# Tuning an antibody Fv against a dinitrogenase cofactor biosynthesis domain

A phenylalanine near the end of the target's last helix marks this site, with a glycine and a lysine following it and short strands nearby. The target is a dinitrogenase iron-molybdenum cofactor biosynthesis domain-containing protein from an Elusimicrobiota bacterium, and the binder is an antibody Fv. Every structure and outcome here is a model's prediction, with nothing measured by experiment.

Target sequence: MIIAATSMGETLDSAFCEKFGRAPYFIIYDTSSSSFKAVKNSAVLLDSGAGPEAVRQLSSFGVQILLAGHIGGNASSALEAAKIKAVTGFSSSKTVEQVLSDFGKNPE

Starting Fv: VH: EVHLVESGGALVKPGGSLKLSCAASGFRVDVRELSWVRQTPDKRLEWVATINYDGSKKYYPDSVKGQFTISRDNAKNTLYLQMSSLKSEDTAMYYCSIKLILGSTYWGQGTSVTVSS VL: DVLMTQTPLSLPVSLGDQASISCKSSQSLVNSNGNTLLEWYLQKPGQSPKLLVYKVSNRHSGVPDRFSGSGSGTDFTLKISRVEAEDLGTYYCFQSLQSSSAFGGGTKLEIK

Predicted structure:
């Protein structure tokens, strides 16, 4: 299962990023291999359409589950079209590792 | 907290069928892979099925392929194991399990299946 | 399916002894990212199995440092530097490479 988290940095110790479309990095975690990679989010540089472009990138990595803070309407529509399930409400007060450990326990 | 409760275990005759259930709470069931594992009386552990988060992929070892069917109802937070053509070697304690990210695995208390004449 | 072979099947010890358990897989457990997907579990009597070690050598939270895992490729070892009464039970190696999973046959650690 391929899970993405929005991140301020390239490691599991990095702060979670509450913004989706303009998050600096995505951490792509593969539960079948217990491994991750960090991907620099190119959508950060766009004047507009960052959400849909971020979704296109996640889709190209085979992402099935997205962990995010808040998802705007255009990004939400793009995620639905790409069949990516979003789990939202995570805070930048947590690390990516903490969010990965916590997701699914007690959703808001 | 993660909570898994198995049910539906019974004494059945060889050739019989049984459907096990696992009620799950304390986590987002609809975003998790779920598994069945059994422990035979000689204490061997055997993985018997895994189902992905939306039920679109199901995996079995060769030993139970075609005999067991894993399914899930995410609206009810419930995992199922349909067992058919039961044999004495299917006698075991059946656990549902979830592997949390970063290595933690949670198990229920199990439900007992005995296949005997 | 990947075959997992544990030895010994029974390991009698005295408290304070060092214990060593071997696990061999029929094929490499190394994934495409270079991670080796080998875990160790302990099942104490009357309990569910509990994770001790993941990815060969990483101790799970709360596991004492007298437990150490090692190995590579297809050959793996779990060591207990000084056995305590709470360490008694059955140890299993487990692999989860890709969509296939398998346990070893188990090793019962018991007082001789």
């Amino acid at each position: 299962m391929i899970i993405a988290a929005t991140s301020m940095g390239e490691t599991l110790d990095s702060a979670f990023c509450e913004k989706f479309g303009r998050a600096p990095y995505f951490i792509i975690y593969d539960t079948s291999s217990s491994s991750f990679k960090a991907v620099k989010n190119s959508a950060v540089l766009l004047d507009s359409g960052a959400g849909p472009e971020a979704v296109r990138q996640l889709s190209s990595f085979g992402v099935q589950i997205l962990l995010a803070g808040h998802i705007g309407g255009n990004a939400s529509s793009a995620l639905e079209a790409a069949k990516i399930k979003a789990v939202t409400g995570f805070s930048s007060s947590k690390t990516v590792e903490q969010v990965l450990s916590d997701f699914g326990k007690n959703p808001e | 907290e993660v909570h898994l409760v198995e049910s539906g275990g019974a004494l059945v005759k060889p050739g019989g069928s049984l459907k096990l259930s696992c009620a799950a709470s304390g986590f987002r069931v609809d975003v998790r892979e779920l598994s069945w594992v059994r422990q035979t009386p000689d204490k061997r552990l055997e993985w018997v099925a895994t189902i992905n988060y939306d039920g679109s992929k199901k995996y079995y070892p060769d030993s139970v392929k075609g005999q067991f069917t894993i399914s899930r109802d995410n609206a009810k937070n419930t995992l199922y194991l349909q067992m058919s053509s039961l044999k004495s070697e299917d006698t075991a304690m059946y656990y549902c399990s979830i592997k949390l990210i970063l290595g933690s695995t949670y198990w229920g208390q199990g439900t007992s299946v005995t296949v005997s004449s | 399916d990947v075959l997992m072979t544990q030895t010994p099947l029974s390991l009698p010890v005295s408290l304070g002894d060092q214990a060593s358990i071997s696990c061999k897989s029929s094929q490499s457990l190394v994934n495409s990212n270079g991670n080796t997907l080998l875990e160790w579990y302990l099942q104490k009597p009357g309990q569910s199995p509990k994770l001790l070690v993941y990815k060969v050598s990483n101790r799970h939270s709360g596991v004492p440092d007298r437990f150490s895992g090692s190995g590579s490729g297809t050959d793996f070892t779990l060591k207990i530097s000084r056995v305590e009464a709470e360490d008694l039970g059955t140890y299993y190696c487990f692999q989860s490479l890709q969509s296939s999973s398998a346990f070893g046959g188990g090793t019962k650690l018991e007082i001789k």

Numbering runs sequentially along each chain. At the start, heavy-chain CDR-H1 lies against target Phe103, Gly104 and Lys105, CDR-H2 meets Met1, and CDR-H3 rests on Tyr29 and its neighbours. The light chain hydrogen-bonds to target Ser34 and Ser35. Each mutant is built on the running best and compared with it.

## Mutant 1: heavy-chain R28W, light-chain S99N

Problem: What follows from tryptophan in CDR-H1 and asparagine in CDR-L3?

Solution: Computed binding goes down, and the start remains the running best. Heavy-chain Arg28 has a backbone hydrogen bond to target Gly104, while light-chain Ser99 has no stable contact. The mutant cannot be placed reliably, so the cause is unclear.

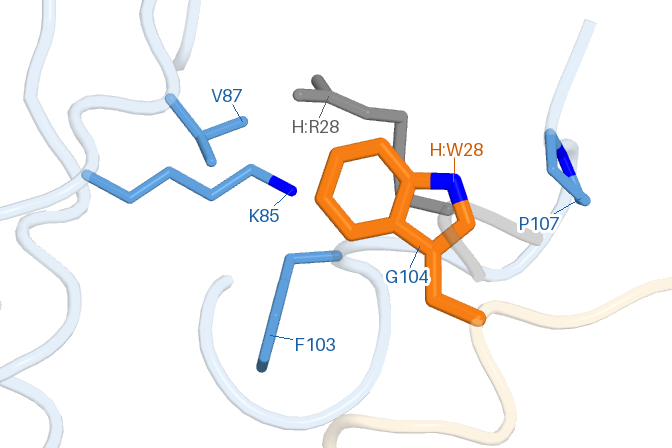
Heavy-chain R28W near target Lys85, Phe103 and Gly104, with the old side chain gray, the new one orange and target residues blue. In every panel, a dashed line is a polar contact in that particular model; the discussion ignores those that don't recur across predictions.

## Mutant 2: light-chain L37F

Problem: How does an aromatic ring compare with leucine in CDR-L1?

Solution: L37F is predicted to be beneficial and is kept. Leucine only grazes target Ser33, whereas phenylalanine packs against Ser34, probably helped by its broad face. Heavy-chain Arg28 gains hydrogen bonds to the backbone of target Asn106 and Glu108, and heavy-chain Lys99 bonds to Ser34. Light-chain Asn33 loses its bond to target Ser35.

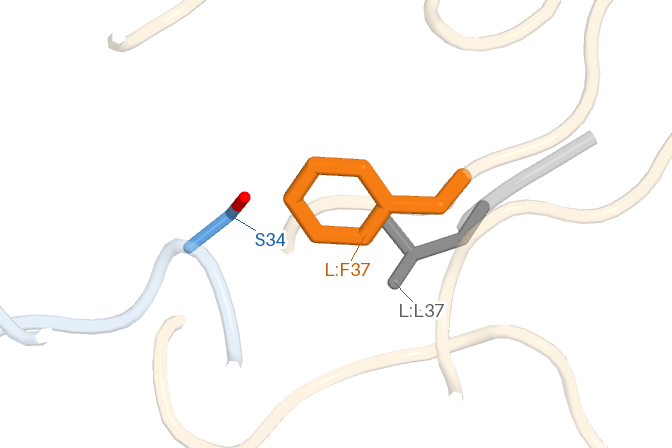
Light-chain L37F beside target Ser34.

## Mutant 3: light-chain S99N

Problem: What does asparagine in CDR-L3 do alone?

Solution: This mutant comes out ahead in the prediction and becomes the running best. Both side chains merely brush target Ser32, so the effect may be indirect. Heavy-chain Arg32 now hydrogen-bonds to the backbone of target Thr31, and heavy-chain Leu102 reaches target Leu12.

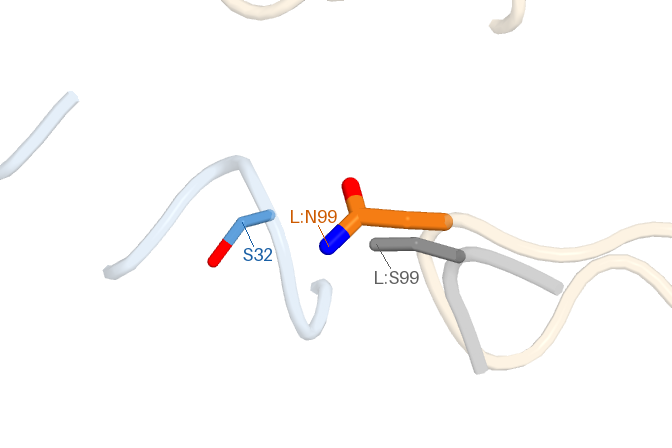
Light-chain S99N beside target Ser32.

## Mutant 4: heavy-chain R28W

Problem: What does tryptophan in CDR-H1 do as a single mutation?

Solution: Computed binding falls sharply, so arginine stays. Although close to the like charge of target Lys85, arginine hydrogen-bonds to the backbone of Phe103, Gly104, Asn106 and Glu108. Tryptophan packs against Val87, Gly104 and Pro107 but makes none of those bonds. In this setting, the packing apparently cannot replace them.

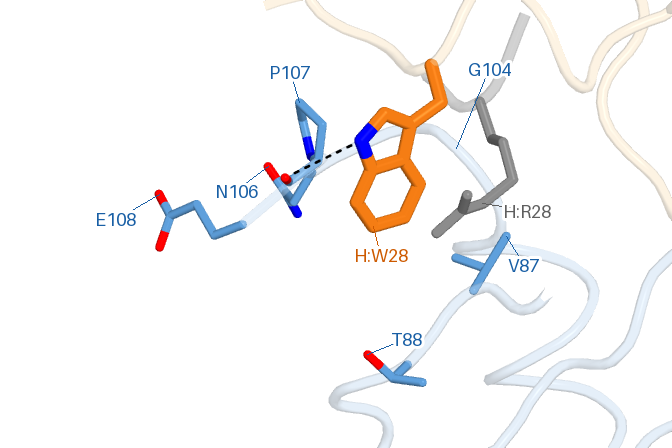
Heavy-chain R28W among target Val87, Gly104, Pro107 and Glu108.

## Mutant 5: light-chain S32T

Problem: Does an extra methyl group in CDR-L1 matter?

Solution: The mutation is predicted to be neutral and is not kept. Serine and threonine both just skim target Ser35, which seems to leave the methyl little to do.

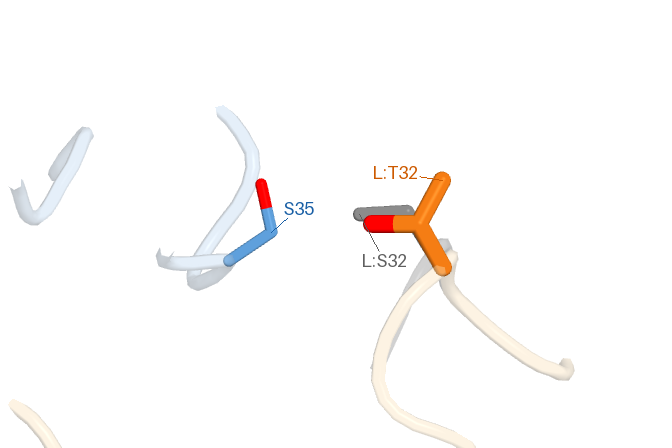
Light-chain S32T beside target Ser35.

## Mutant 6: heavy-chain G26A and R32D, light-chain L97F

Problem: How do alanine and aspartate in CDR-H1 fare with phenylalanine in CDR-L3?

Solution: The set is predicted to be strongly deleterious and is dropped. In the running best, heavy-chain Gly26 grazes target Lys105 and Pro107, heavy-chain Arg32 bonds to the Thr31 backbone, and light-chain Leu97 has no lasting contact. The mutant has no dependable pose, and no single mutation can be blamed.

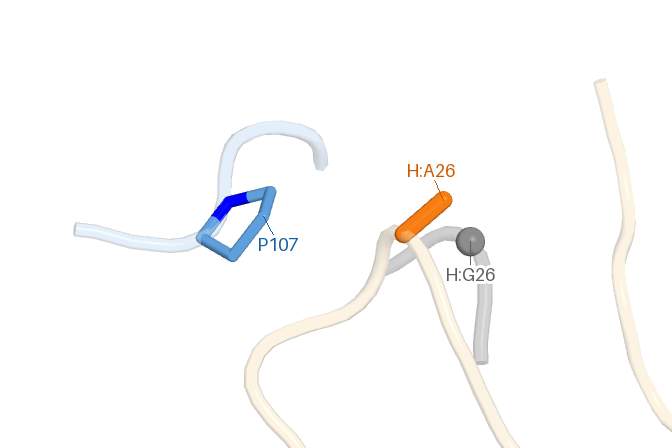
Heavy-chain G26A near target Pro107.

## Mutant 7: heavy-chain I101L, light-chain F37M

Problem: What happens with leucine in CDR-H3 and methionine in CDR-L1?

Solution: The pair comes out behind in the prediction and is set aside. Heavy-chain Ile101 packs against target Tyr29, Thr31, Leu100, Phe103 and Gly104. Leucine retains only the Thr31 and Gly104 packing, though its backbone bonds to Tyr29. Light-chain Met37 only brushes target Ser33 and Ser34. Either loss of packing could be responsible.

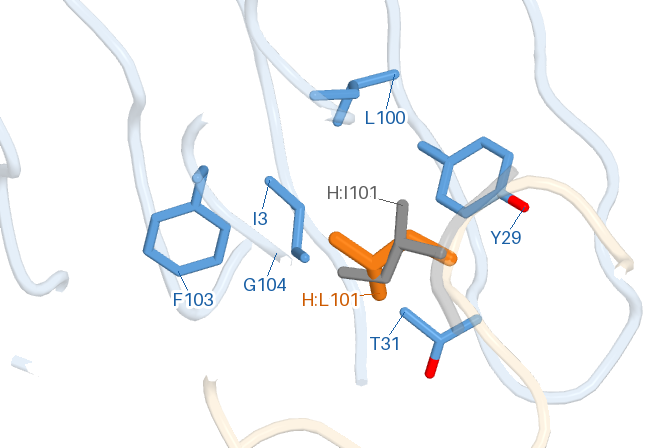
Heavy-chain I101L among target Tyr29, Thr31, Leu100 and Phe103.

## Mutant 8: light-chain F37T

Problem: How does a small polar side chain compare with the CDR-L1 ring?

Solution: Computed binding goes far down, and phenylalanine stays. Threonine gives up the packing on target Ser34 and scarcely reaches Ser32 and Ser33. New hydrogen bonds elsewhere do not compensate. Leucine, methionine and threonine all miss this packing, suggesting that the ring's shape matters.

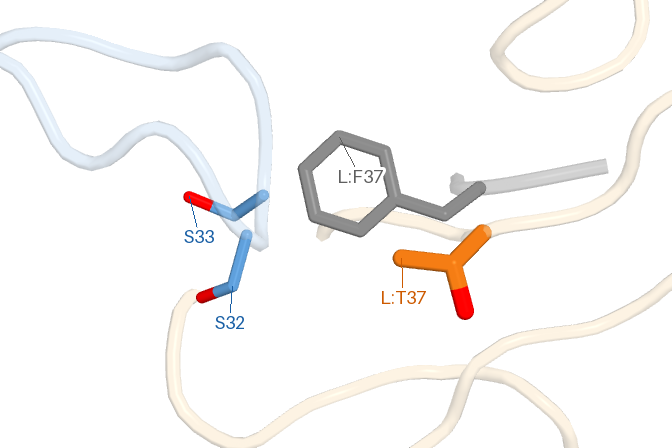
Light-chain F37T near target Ser32 and Ser33.

## Mutant 9: heavy-chain R28Q and V31P

Problem: What do glutamine and proline do in CDR-H1?

Solution: The prediction puts this mutant far behind, with no trustworthy pose, and it is discarded. It replaces both the arginine bonded to the target's C-terminal backbone and the valine packed against target Met1 and Phe103. Glutamine is shorter than arginine and proline restricts the loop, so either might disturb the fit.

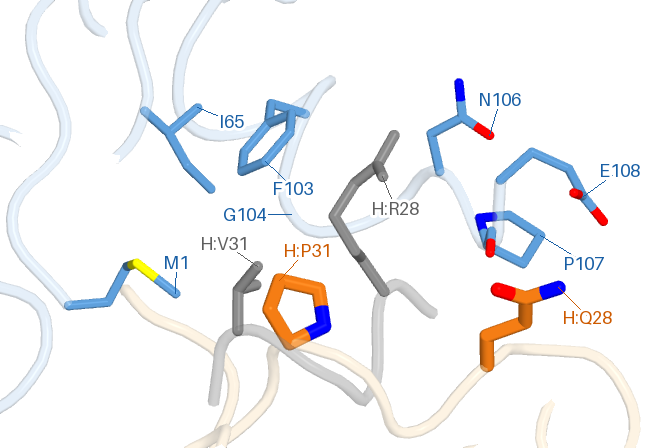
Heavy-chain R28Q and V31P near target Met1, Phe103 and Glu108.

## Mutant 10: heavy-chain Y53L, light-chain N33D and L97F

Problem: How do leucine in CDR-H2, aspartate in CDR-L1 and phenylalanine in CDR-L3 combine?

Solution: Computed binding drops steeply, and none is kept. Heavy-chain Tyr53 packs against target Met1 and bonds to Gln64, while light-chain Asn33 bonds to the backbone of target Phe36. Leucine lacks the hydroxyl and aspartate lacks the amide donor, but without a reliable pose these remain only possible causes.

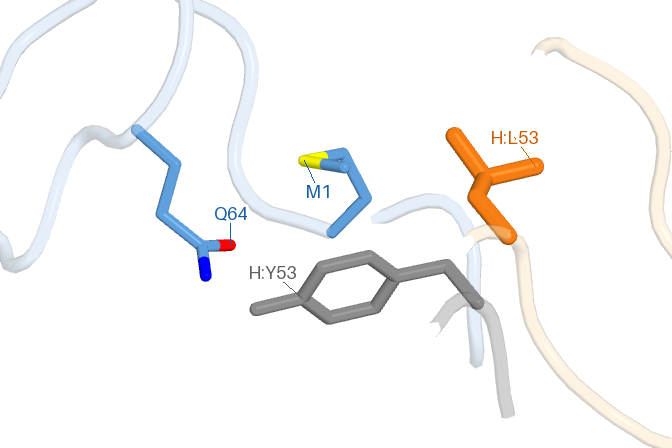
Heavy-chain Y53L near target Met1 and Gln64.

## Mutant 11: heavy-chain E33V and L100I

Problem: What do β-branched side chains do in CDR-H1 and CDR-H3?

Solution: Together they are predicted to be highly deleterious, and the running best stands. Heavy-chain Glu33 hydrogen-bonds to target Thr31, which a valine side chain cannot do, and heavy-chain Leu100 lies against target Lys105. The mutant's placement is too uncertain to show which change matters.

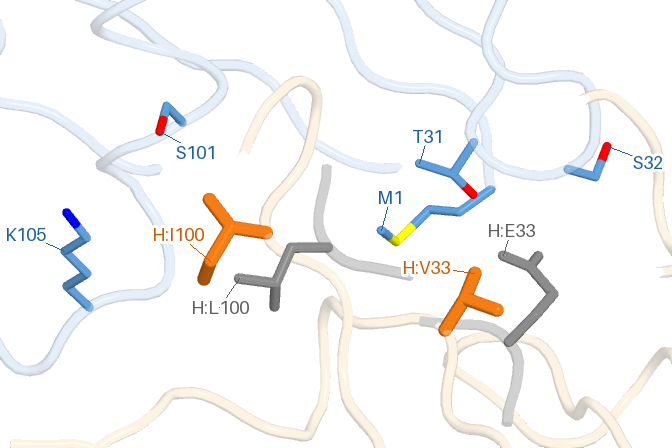
Heavy-chain E33V and L100I near target Thr31, Ser32 and Lys105.

## Mutant 12: heavy-chain R32S, light-chain T36S

Problem: What comes of placing serine in both CDR-H1 and CDR-L1?

Solution: Computed binding goes up, and both are carried forward. Neither serine holds a steady contact. The arginine's bond to the target Thr31 backbone disappears, as does the packing of heavy-chain Ile101 on target Phe103. The contacts do not explain this gain.

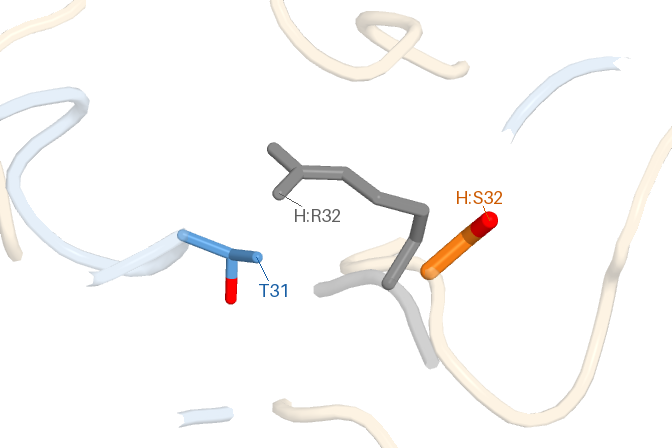
Heavy-chain R32S near target Thr31.

## Mutant 13: heavy-chain L100F, light-chain N35M

Problem: How do phenylalanine in CDR-H3 and methionine in CDR-L1 fare?

Solution: The pair is predicted to be beneficial and gives the new running best. Heavy-chain Phe100 packs against target Lys105, as leucine does. Light-chain Met35 reaches target Leu12, where asparagine has no stable contact. Light-chain Lys55 gains a salt bridge to target Glu97, and heavy-chain Lys99 bonds to Ser34. Added nonpolar contact plausibly helps, though neither mutation is tested alone.

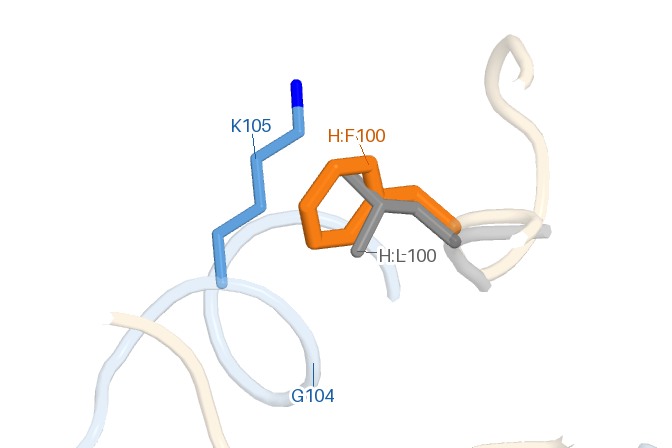
Heavy-chain L100F beside target Gly104 and Lys105.

## Mutant 14: heavy-chain Y53I

Problem: How does isoleucine compare with tyrosine in CDR-H2?

Solution: This mutant comes out far behind in the prediction, so tyrosine stays. Isoleucine packs against target Met1 and Ile65 but loses the hydrogen bond to Gln64. CDR-H1 contacts also shift, with heavy-chain Val31 leaving Met1 and heavy-chain Arg28 losing its packing on Phe103. A flat, polar ring may seat these loops better.

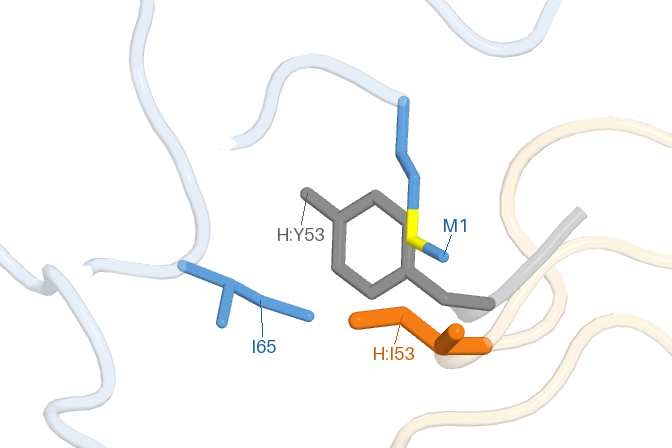
Heavy-chain Y53I beside target Met1 and Ile65.

## Mutant 15: heavy-chain G26V

Problem: What happens when valine replaces glycine at the start of CDR-H1?

Solution: Computed binding goes down, and glycine is retained. Valine loses glycine's faint contact with target Lys105 and Pro107, and nearby heavy-chain Arg28 loses its bonds to Gly104 and Asn106. Glycine may permit a loop shape that those bonds need.

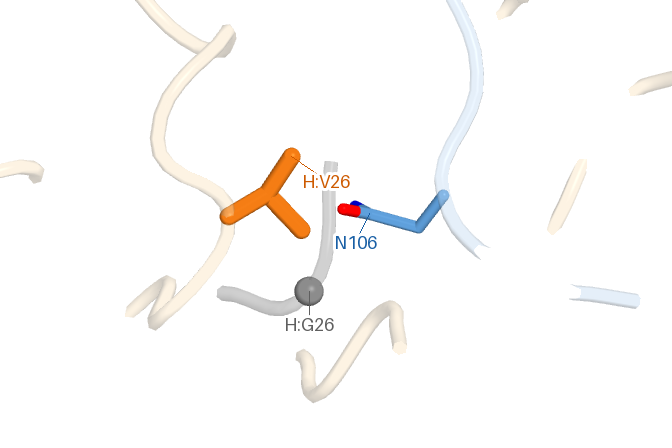
Heavy-chain G26V near target Asn106.

## Mutant 16: heavy-chain E33L

Problem: What does exchanging an acid for leucine do in CDR-H1?

Solution: Computed binding is essentially unchanged, and glutamate stays. By now it only grazes target Thr31 and Ser32, and leucine finds no steady partner, so little seems to be at stake.

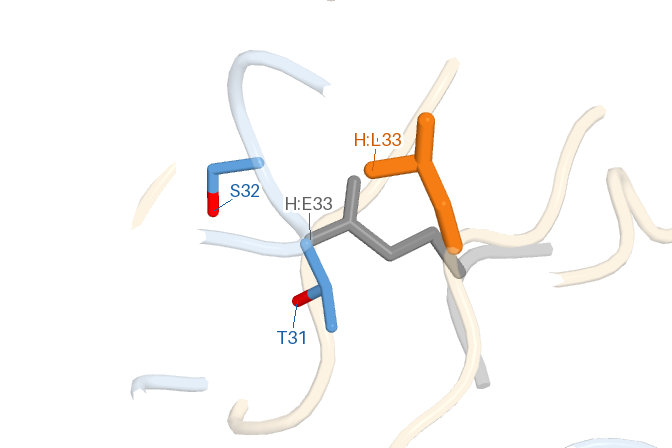
Heavy-chain E33L near target Thr31 and Ser32.

## Mutant 17: heavy-chain R28W, D30S and Y53H

Problem: How do tryptophan and serine in CDR-H1 fare with histidine in CDR-H2?

Solution: The trio comes out ahead in the prediction and is kept. Heavy-chain Trp28 packs against target Lys85, Val87, Phe103, Gly104, Pro107 and Glu108. It forms backbone hydrogen bonds with Gly104 and Asn106, bonds to Glu108, and removes the like charge beside Lys85. Heavy-chain Ser30 brushes Glu108, whereas aspartate brushes Met1. Heavy-chain His53 keeps the Met1 packing without tyrosine's Gln64 bond.

Unlike in mutant 4, tryptophan combines packing with hydrogen bonding. Its companions or the mutations kept since then may allow this, but their contributions cannot be separated.

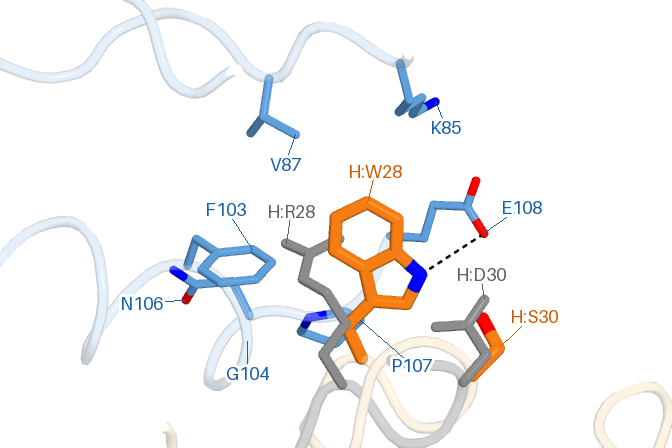
Heavy-chain R28W and D30S among target Lys85, Val87, Phe103, Pro107 and Glu108.

## The final design

Mutant 17 is the overall best, far ahead of the start in predicted binding and with a confidently modelled interface. It carries heavy-chain R28W, D30S, R32S, Y53H and L100F, and light-chain N35M, T36S, L37F and S99N.

Final Fv: VH: EVHLVESGGALVKPGGSLKLSCAASGFWVSVSELSWVRQTPDKRLEWVATINHDGSKKYYPDSVKGQFTISRDNAKNTLYLQMSSLKSEDTAMYYCSIKFILGSTYWGQGTSVTVSS VL: DVLMTQTPLSLPVSLGDQASISCKSSQSLVNSNGMSFLEWYLQKPGQSPKLLVYKVSNRHSGVPDRFSGSGSGTDFTLKISRVEAEDLGTYYCFQSLQNSSAFGGGTKLEIK

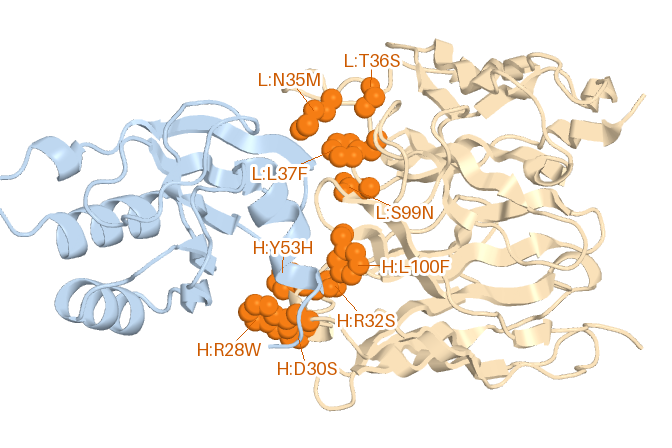
The final complex, with the target pale blue, the binder pale orange and side chains that differ from the start as orange spheres.

## What this target wants

The predictions favor a large heavy-chain residue 28 that hydrogen-bonds along the target's C-terminal stretch, from Phe103 to Glu108. Arginine serves, and tryptophan does so in the final combination. Other favored heavy-chain choices are glycine at 26 and a polar ring at 53 against target Met1. In CDR-H3, nonpolar Phe100, Ile101 and Leu102 cover target Lys105, Phe103, Tyr29 and Leu12.

On the light chain, the predictions favor phenylalanine at 37 against target Ser34, and asparagine at 99, whose role seems indirect. The best design also uses light-chain Asn31 and Asn33 to bond to the target backbone, Met35 to pack on target Leu12 and Phe36, and Lys55 to pair with target Glu97.

The modelled results argue against smaller or non-aromatic side chains at light-chain 37, isoleucine at heavy-chain 53, valine at heavy-chain 26, and any change at heavy-chain 28 that trades away its hydrogen bonds for packing alone.